# Fitting a nanobody to a helix and a strand

How can one binder suit a surface where helical hydrocarbon side chains lie beside an arginine and the polar backbone of a β-strand? Covering nonpolar atoms releases water, but buried polar groups need new partners. A bacterial nucleotidyltransferase domain-containing protein poses this problem.

Target: MAHGIQPGDIRYIINTLAKFPEVEKASIFGSRALGNFKKGSDIDLALHGDKVNFTTIAHVKDLLQEDSPMPYLFDVVDYTHCQSEELKNHIDQFGQTIYTK

Starting nanobody: EVQLQASGGGLVQAGGSLRLSCAASGRTEDLLPMAWFRQAPGKEREFVTAISLIVGTTSYTDSVKGRFTISRDNAKNTVYLEMNSLKPEDTAVYYCATTEVFDWDRLGDPGFYEYWGQGTQVTVSS

Backbone model:
């Protein structure tokens, strides 16, 4: 399994992302993307899309964390409009693409 | 365990068409992508196309774009490859493959896939 996430949970994440037409691509990054599952693990999602905005980010996080049966803490970031070159380079280097529209 | 059965190969003249099928059986509920690879004599197995079993998004190698179409029927646990405008260079054994892991950047890596069918021969004569 990529990132140590169960296939059923990956399917849930992908089905959730598919509800947002502005999301064109999504990647998992951070400790899960490195295949190194550290204590207190979170799933870090990077969303790509010209029309992704802060409302998209908040809504996706809410659906995956608060309104789902999954046990993970989610962090969701907007890759496309991110101003941090350091974060974008990290996602480019270590991110694993789980969803493409 | 998952078993894949590829079928539909045969002999066809250049410009012709074939439809391949890959039927999955066993513990299929956790499968995420389905892919077709092909291997010509003396060559390494190469990626042809893949489809997400979840949302239906597809990916194709450049040499088959516009000629090949992958599709799925999740109710039947089956994926199809419609091959049109076939060329002699399409001659190969075609394999289907799948896995319980999803990474779009690794679809072209044969080592990414856990389960493989035995393949079906496609021969395109000039």
């Amino acid at each position: 399994m990529a990132h140590g996430i169960q296939p059923g949970d990956i399917r849930y994440i992908i089905n959730t992302l598919a509800k947002f037409p502005e999301v064109e691509k999504a990647s998992i990054f951070g400790s899960r993307a490195l295949g190194n599952f550290k204590k207190g693990s979170d799933i870090d999602l990077a969303l790509h899309g010209d029309k992704v905005n802060f409302t998209t980010i908040a809504h996706v996080k809410d659906l995956l964390q608060e309104d789902s049966p999954m046990p993970y803490l989610f962090d969701v970031v907007d890759y496309t409009h991110c101003q941090s070159e350091e974060l974008k380079n990290h996602i480019d280097q270590f991110g694993q693409t789980i969803y493409t529209k | 365990e998952v078993q894949l059965q590829a079928s539909g190969g045969g002999l066809v003249q250049a410009g012709g068409s074939l439809r391949l099928s890959c039927a999955a059986s066993g513990r299929t509920e956790d499968l995420l992508p389905m892919a077709w690879f092909r291997q010509a004599p003396g060559k390494e197995r190469e990626f042809v196309t893949a489809i997400s079993l979840i949302v239906g998004t597809t990916s194709y190698t450049d040499s088959v774009k516009g000629r090949f179409t992958i599709s799925r029927d999740n109710a039947k646990n089956t994926v199809y490859l419609e091959m049109n405008s076939l060329k002699p260079e399409d001659t190969a054994v075609y394999y289907c493959a799948t896995t319980e892991v999803f990474d779009w950047d690794r679809l072209g890596d044969p080592g990414f896939y856990e389960y493989w069918g035995q393949g079906t021969q496609v021969t395109v004569s000039s």

All structures and binding changes here come from a model's assessment of each variant's interface, not from measurement. Numbering is sequential along each chain, and residues belong to the nanobody unless assigned to the target.

Initially, D30, L32, I54 and F102 meet the target helix, while T57 and D103 through D105 lie along the target's last strand. V55 touches both.

## Trial 1: D30→F

D30 in CDR1 rests against target P7. Phenylalanine here brings a predicted loss. The variant cannot be placed reliably, but the ring may be too bulky for this spot.

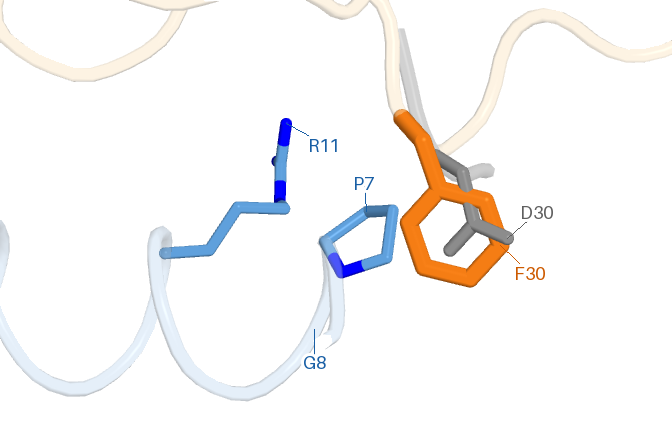
D30→F near target P7, G8 and R11, with the old side chain gray, the new orange and the target blue. Only one of the repeated predictions is pictured each time, with dashes for its possible hydrogen bonds; only those that persist from model to model count as bonds in the text.

## Trial 2: L32→R, V55→M, T57→G, F102→Y

L32 touches target I10, V55 target I14 and Y99, and F102 target I14. T57 hydrogen-bonds to the backbone of target T100. Predicted affinity decreases, and no dependable pose emerges. Placing charge beside hydrocarbon or removing the threonine hydroxyl could contribute.

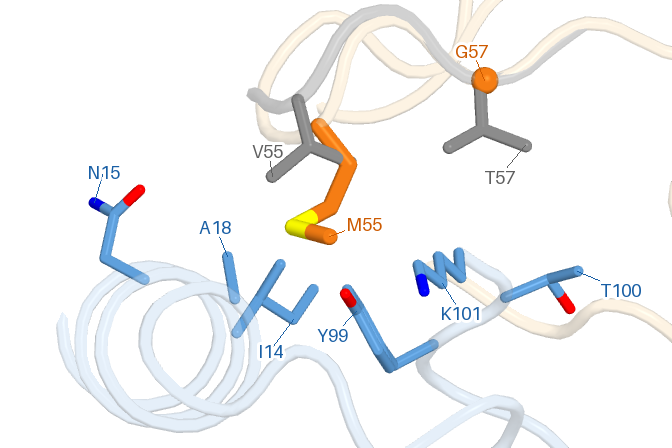
V55→M and T57→G, overlaid on the earlier pose near target I14, Y99 and T100.

## Trial 3: T57→Y, D103→Y, W104→N, D105→I

T57 contacts target T100 and K101, and D103 target Q96. W104 and D105 both hydrogen-bond to target T97. The calculation disfavors the set, so the starting design remains the running best. The new geometry is uncertain, though losing tryptophan's broad contact with the strand is a plausible cost.

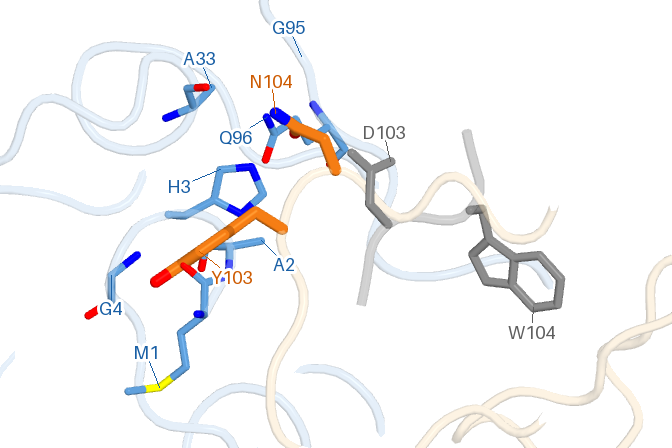
W104→N and D103→Y, overlaid on the earlier pose near target H3, G95 and Q96.

## Trial 4: L32→F, S52→Q, V101→G, F102→I

L32 contacts target I10, V101 target M1, and F102 target I14, while S52 has no consistent partner. The result is a large predicted gain, and all four mutations enter the running best.

F32 now spans target P7, I10 and I14, and I102 lies against target H3, I10 and I98. Q52 grazes target I14, while G101 makes no lasting contact. Moving the aromatic ring from CDR3 to CDR1 may cover the helix better while letting a branched side chain bridge helix and strand, although no single mutation can be credited.

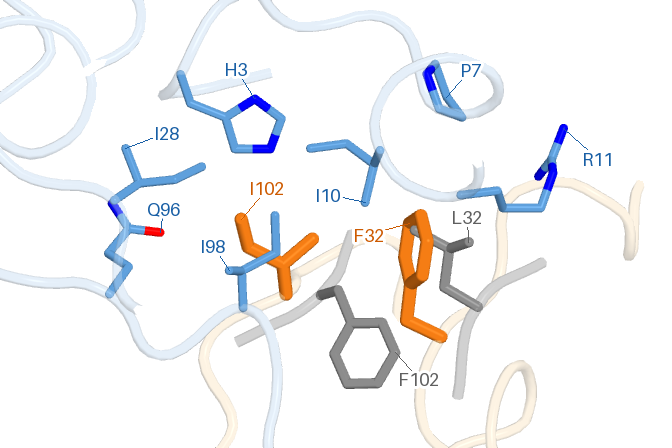
F102→I and L32→F among target H3, P7, I10 and I98.

## Trial 5: Q52→N, I102→F, D103→A

Q52 brushes target I14, I102 meets target H3, I10 and I98, and D103 now hydrogen-bonds to the backbone of target T97. Predicted affinity decreases sharply. With no trustworthy structure, crowding at 102 and the missing polar group at 103 are only candidate causes.

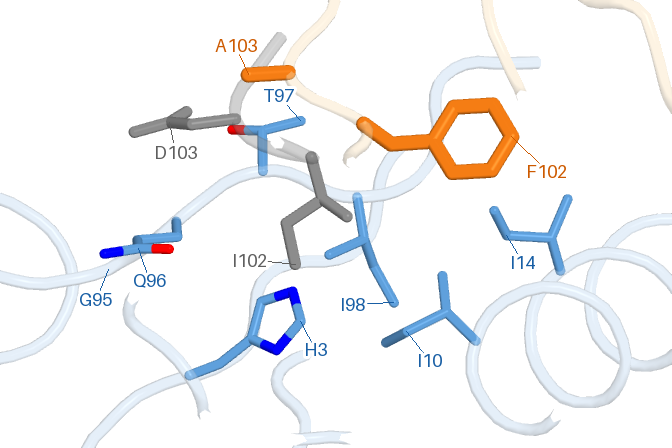
I102→F and D103→A near target H3, I10, T97 and I98.

## Trial 6: F32→L, V55→P, T57→I, I102→M

F32 and I102 share target I10, V55 touches target I14 and Y99, and T57 bonds to target T100. This combination is strongly disfavored by the calculation, and its placement is unresolved. Leucine may cover less helix, proline may distort CDR2, and isoleucine lacks threonine's hydroxyl.

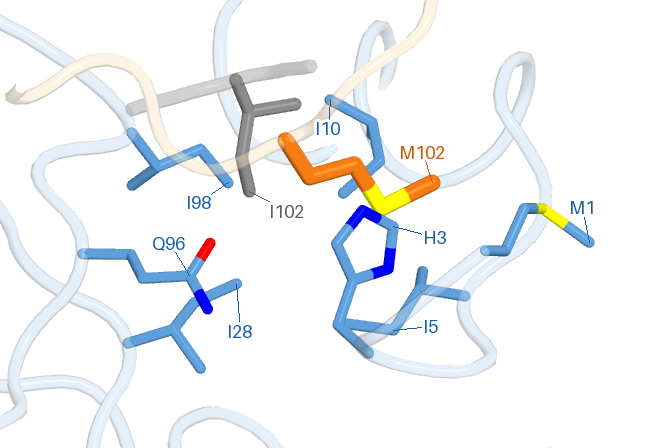
I102→M, overlaid on the earlier pose near target H3, I10 and I98.

## Trial 7: F32→N

F32 covers target P7, I10 and I14. Asparagine alone causes a large predicted loss, with no reliable pose. A small polar amide probably cannot replace a ring across three nonpolar side chains.

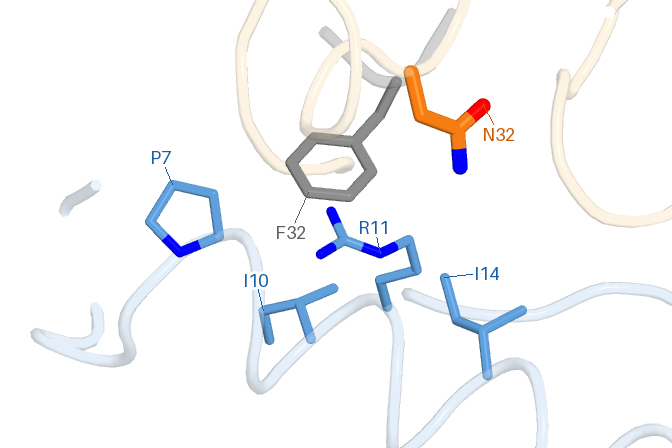
F32→N beside target P7, I10, R11 and I14.

## Trial 8: I54→F, T57→S, I102→Y

I54 lies against target R11 and I14, T57 against target T100 and K101, and I102 against target H3, I10 and I98. A large predicted loss follows. The new contacts are unknown, but two added rings may overfill spaces that accommodate branched side chains.

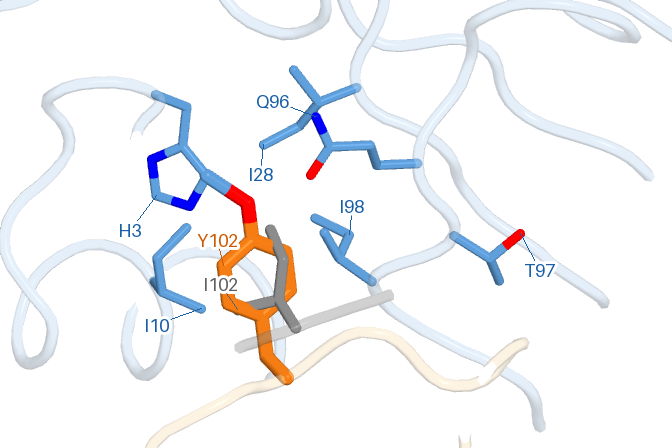
I102→Y near target H3, I10, Q96 and I98.

## Trial 9: I54→V

Valine shortens I54, which touches target R11 and I14, by one carbon. Predicted affinity increases, and V54 joins the running best. It keeps both partners, so the contacts do not explain the gain; perhaps the smaller branch fits with less strain.

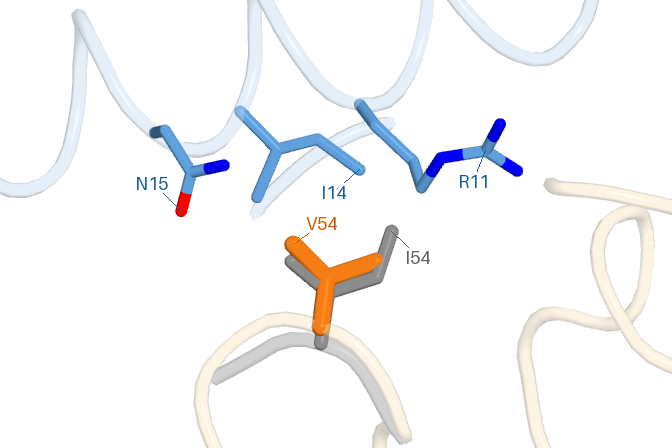
I54→V beside target R11, I14 and N15.

## Trial 10: E114→Q

This mutation neutralizes E114, which has no stable target contact. Predicted affinity is essentially unchanged, and the running best keeps E114. Q114 also lacks a partner, and a new salt bridge between D105 and target K25 brings no evident benefit.

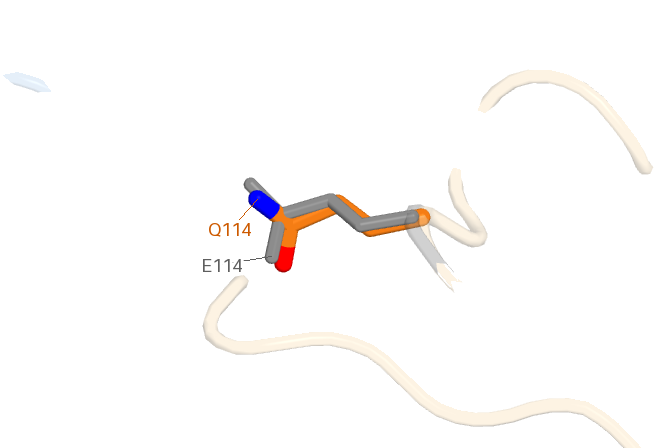
E114→Q, with no target residue close enough to draw.

## Trial 11: P33→F, L107→I, G111→N

None of the three original residues consistently touches the target. The calculation strongly favors the variant, which becomes the running best.

The replacements make no steady contact either. Elsewhere, W104 gains packing against target I98 and Y99, while V55 loses target Y99. Replacing proline and glycine alters backbone freedom, so the set may reshape the loops and seat W104 better. Individual contributions cannot be separated.

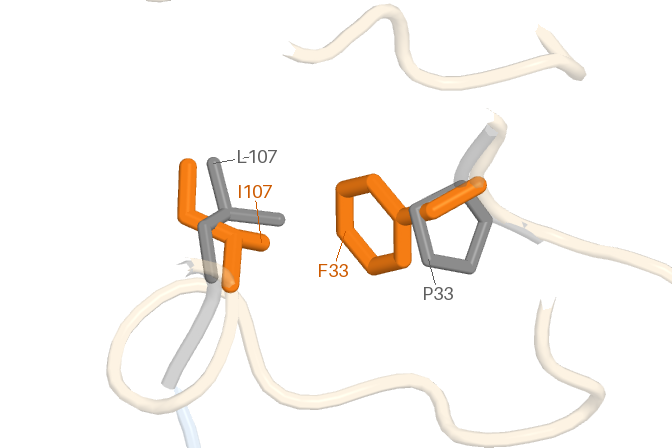
P33→F and L107→I, with no target residue close enough to draw.

## Trial 12: D30→E, F32→V, D103→N, D105→Y

D30 now forms a salt bridge with target R11, and F32 covers target P7, I10, R11 and I14. D103 and D105 hydrogen-bond to target T97. Predicted affinity decreases greatly, leaving the pose uncertain. Losing the ring at 32 is a likely contributor, as in trial 7.

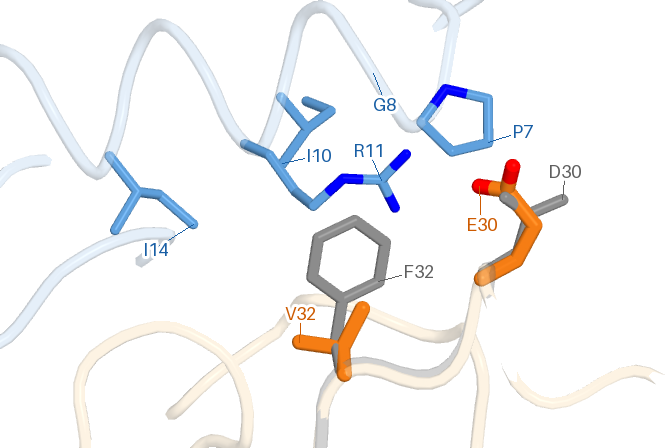
F32→V and D30→E, overlaid on the earlier pose near target P7, I10, R11 and I14.

## Trial 13: D30→V

D30 touches target P7 and pairs with target R11. The calculation is indifferent to valine, so D30 stays. V30 retains target P7 without the salt bridge, while F32 loses target I14 and W104 loses target I98. The charge seems dispensable, suggesting that bulk was the difficulty in trial 1.

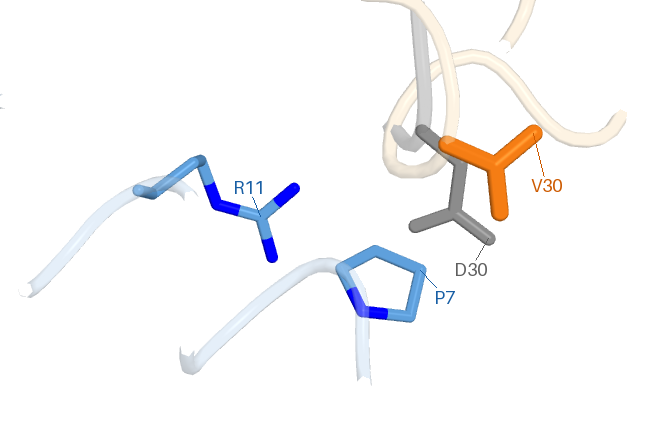
D30→V beside target P7 and R11.

## Trial 14: I107→V, G108→A, D109→R, Y113→F

These CDR3 residues lack regular target partners. Predicted affinity holds about level, and the mutations are not retained. The replacements also lack partners, which may explain why a charge reversal is tolerated. Q52 and V55 gain contacts, while W104 loses target I98.

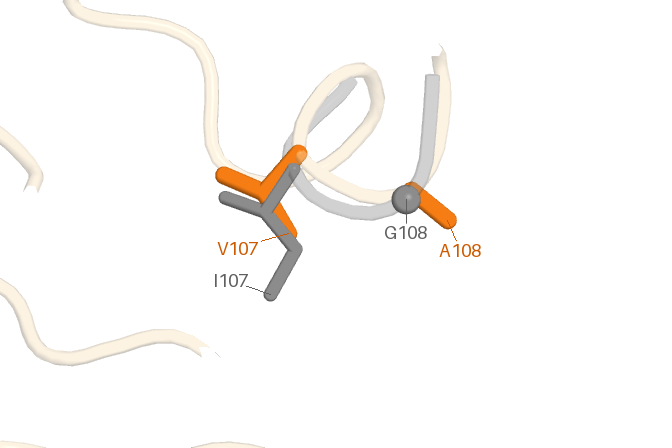
I107→V and G108→A, with no target residue close enough to draw.

## Trial 15: I102→D

Aspartate introduces charge where I102 meets target H3, I10 and I98. There is no appreciable predicted change, and I102 stays. D102 touches target M1, H3 and I10 and hydrogen-bonds to that histidine. F32 also reaches target M1. These additions may offset D103's lost contacts with target Q96 and T97.

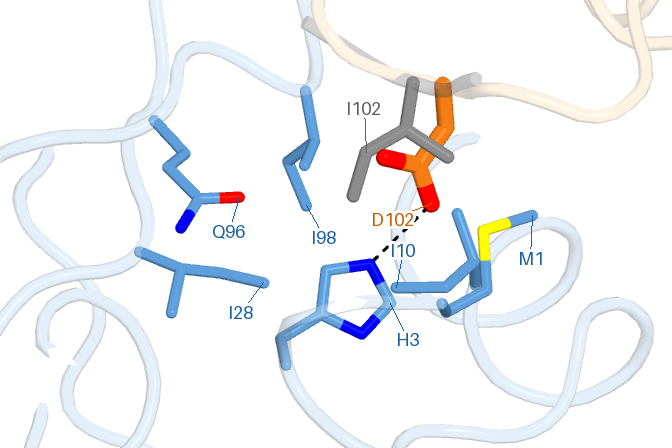
I102→D among target M1, H3, I10 and I98.

## Trial 16: D103→N

D103 rests on target Q96 and bonds to the backbone of target T97. Predicted affinity stays about the same, so the running best stands. N103 preserves both interactions, suggesting that hydrogen bonding matters more here than charge.

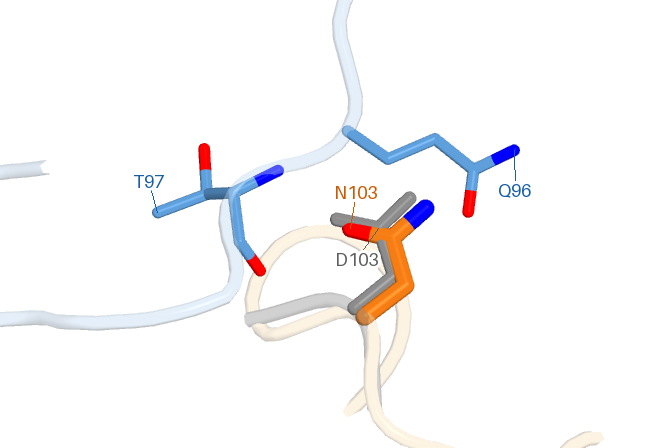
D103→N beside target Q96 and T97.

## Trial 17: Q52→K, V54→D, I102→M, D103→Q

Q52 skims target I14 and I98, V54 touches target R11 and I14, I102 bridges helix and strand, and D103 bonds to target T97. The predicted loss is large, and no convincing pose results. New charges near target I14 may be costly to strip of water.

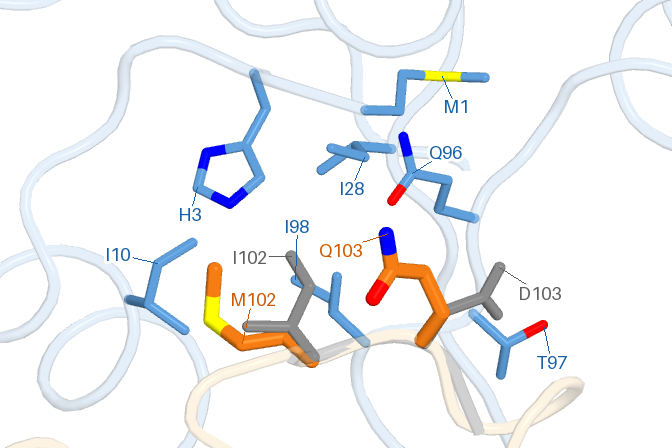
I102→M and D103→Q, overlaid on the earlier pose near target H3, I10, Q96 and T97.

## Trial 18: D30→N, F32→W, Q52→N, I102→R

D30 pairs with target R11, F32 and I102 share target I10, and Q52 lightly contacts target I14 and I98. The calculation strongly disfavors these mutations. The arrangement is undetermined, but tryptophan and arginine may together crowd target I10.

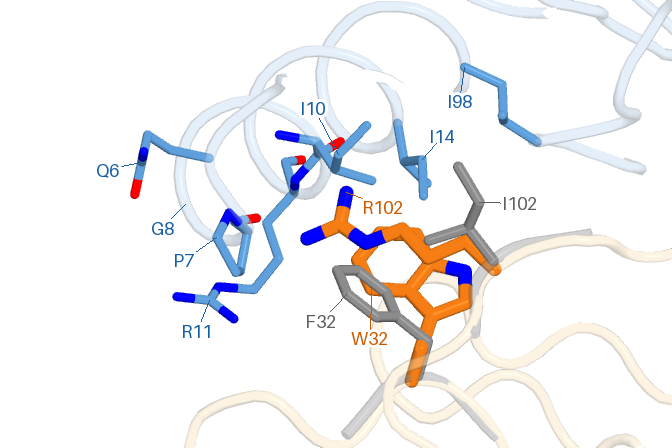
I102→R and F32→W, overlaid on the earlier pose near target P7, I10, I14 and I98.

## The resulting design

The overall best comes from trial 11 and carries L32→F, P33→F, S52→Q, I54→V, V101→G, F102→I, L107→I and G111→N. Its interface is confidently modelled, with a large predicted gain over the start.

Final nanobody: EVQLQASGGGLVQAGGSLRLSCAASGRTEDLFFMAWFRQAPGKEREFVTAIQLVVGTTSYTDSVKGRFTISRDNAKNTVYLEMNSLKPEDTAVYYCATTEGIDWDRIGDPNFYEYWGQGTQVTVSS

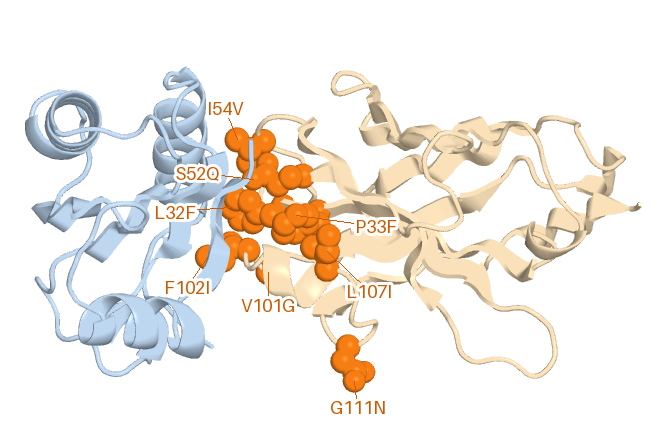
The final complex, with the target pale blue, the binder pale orange and side chains that differ from the start as orange spheres.

## What this target wants

On the helix, the predictions favor phenylalanine at 32 across target P7, I10, R11 and I14, and a compact valine at 54. Position 30 accepts aspartate or valine. Position 102 accepts isoleucine or an aspartate that bonds to target H3.

Along the target strand, the favored design uses T57, W104, D105 and aspartate or asparagine at 103 for hydrogen bonds, with tryptophan adding broad packing. Positions 57, 104 and 105 are never tested alone. F33, I107 and N111 are favored as a group, possibly for loop shape.

The predictions argue against phenylalanine at 30 and a small polar residue at 32. Less certainly, since the evidence comes from combined mutations, they also discourage long or aromatic side chains at 102 and charges at 52 and 54.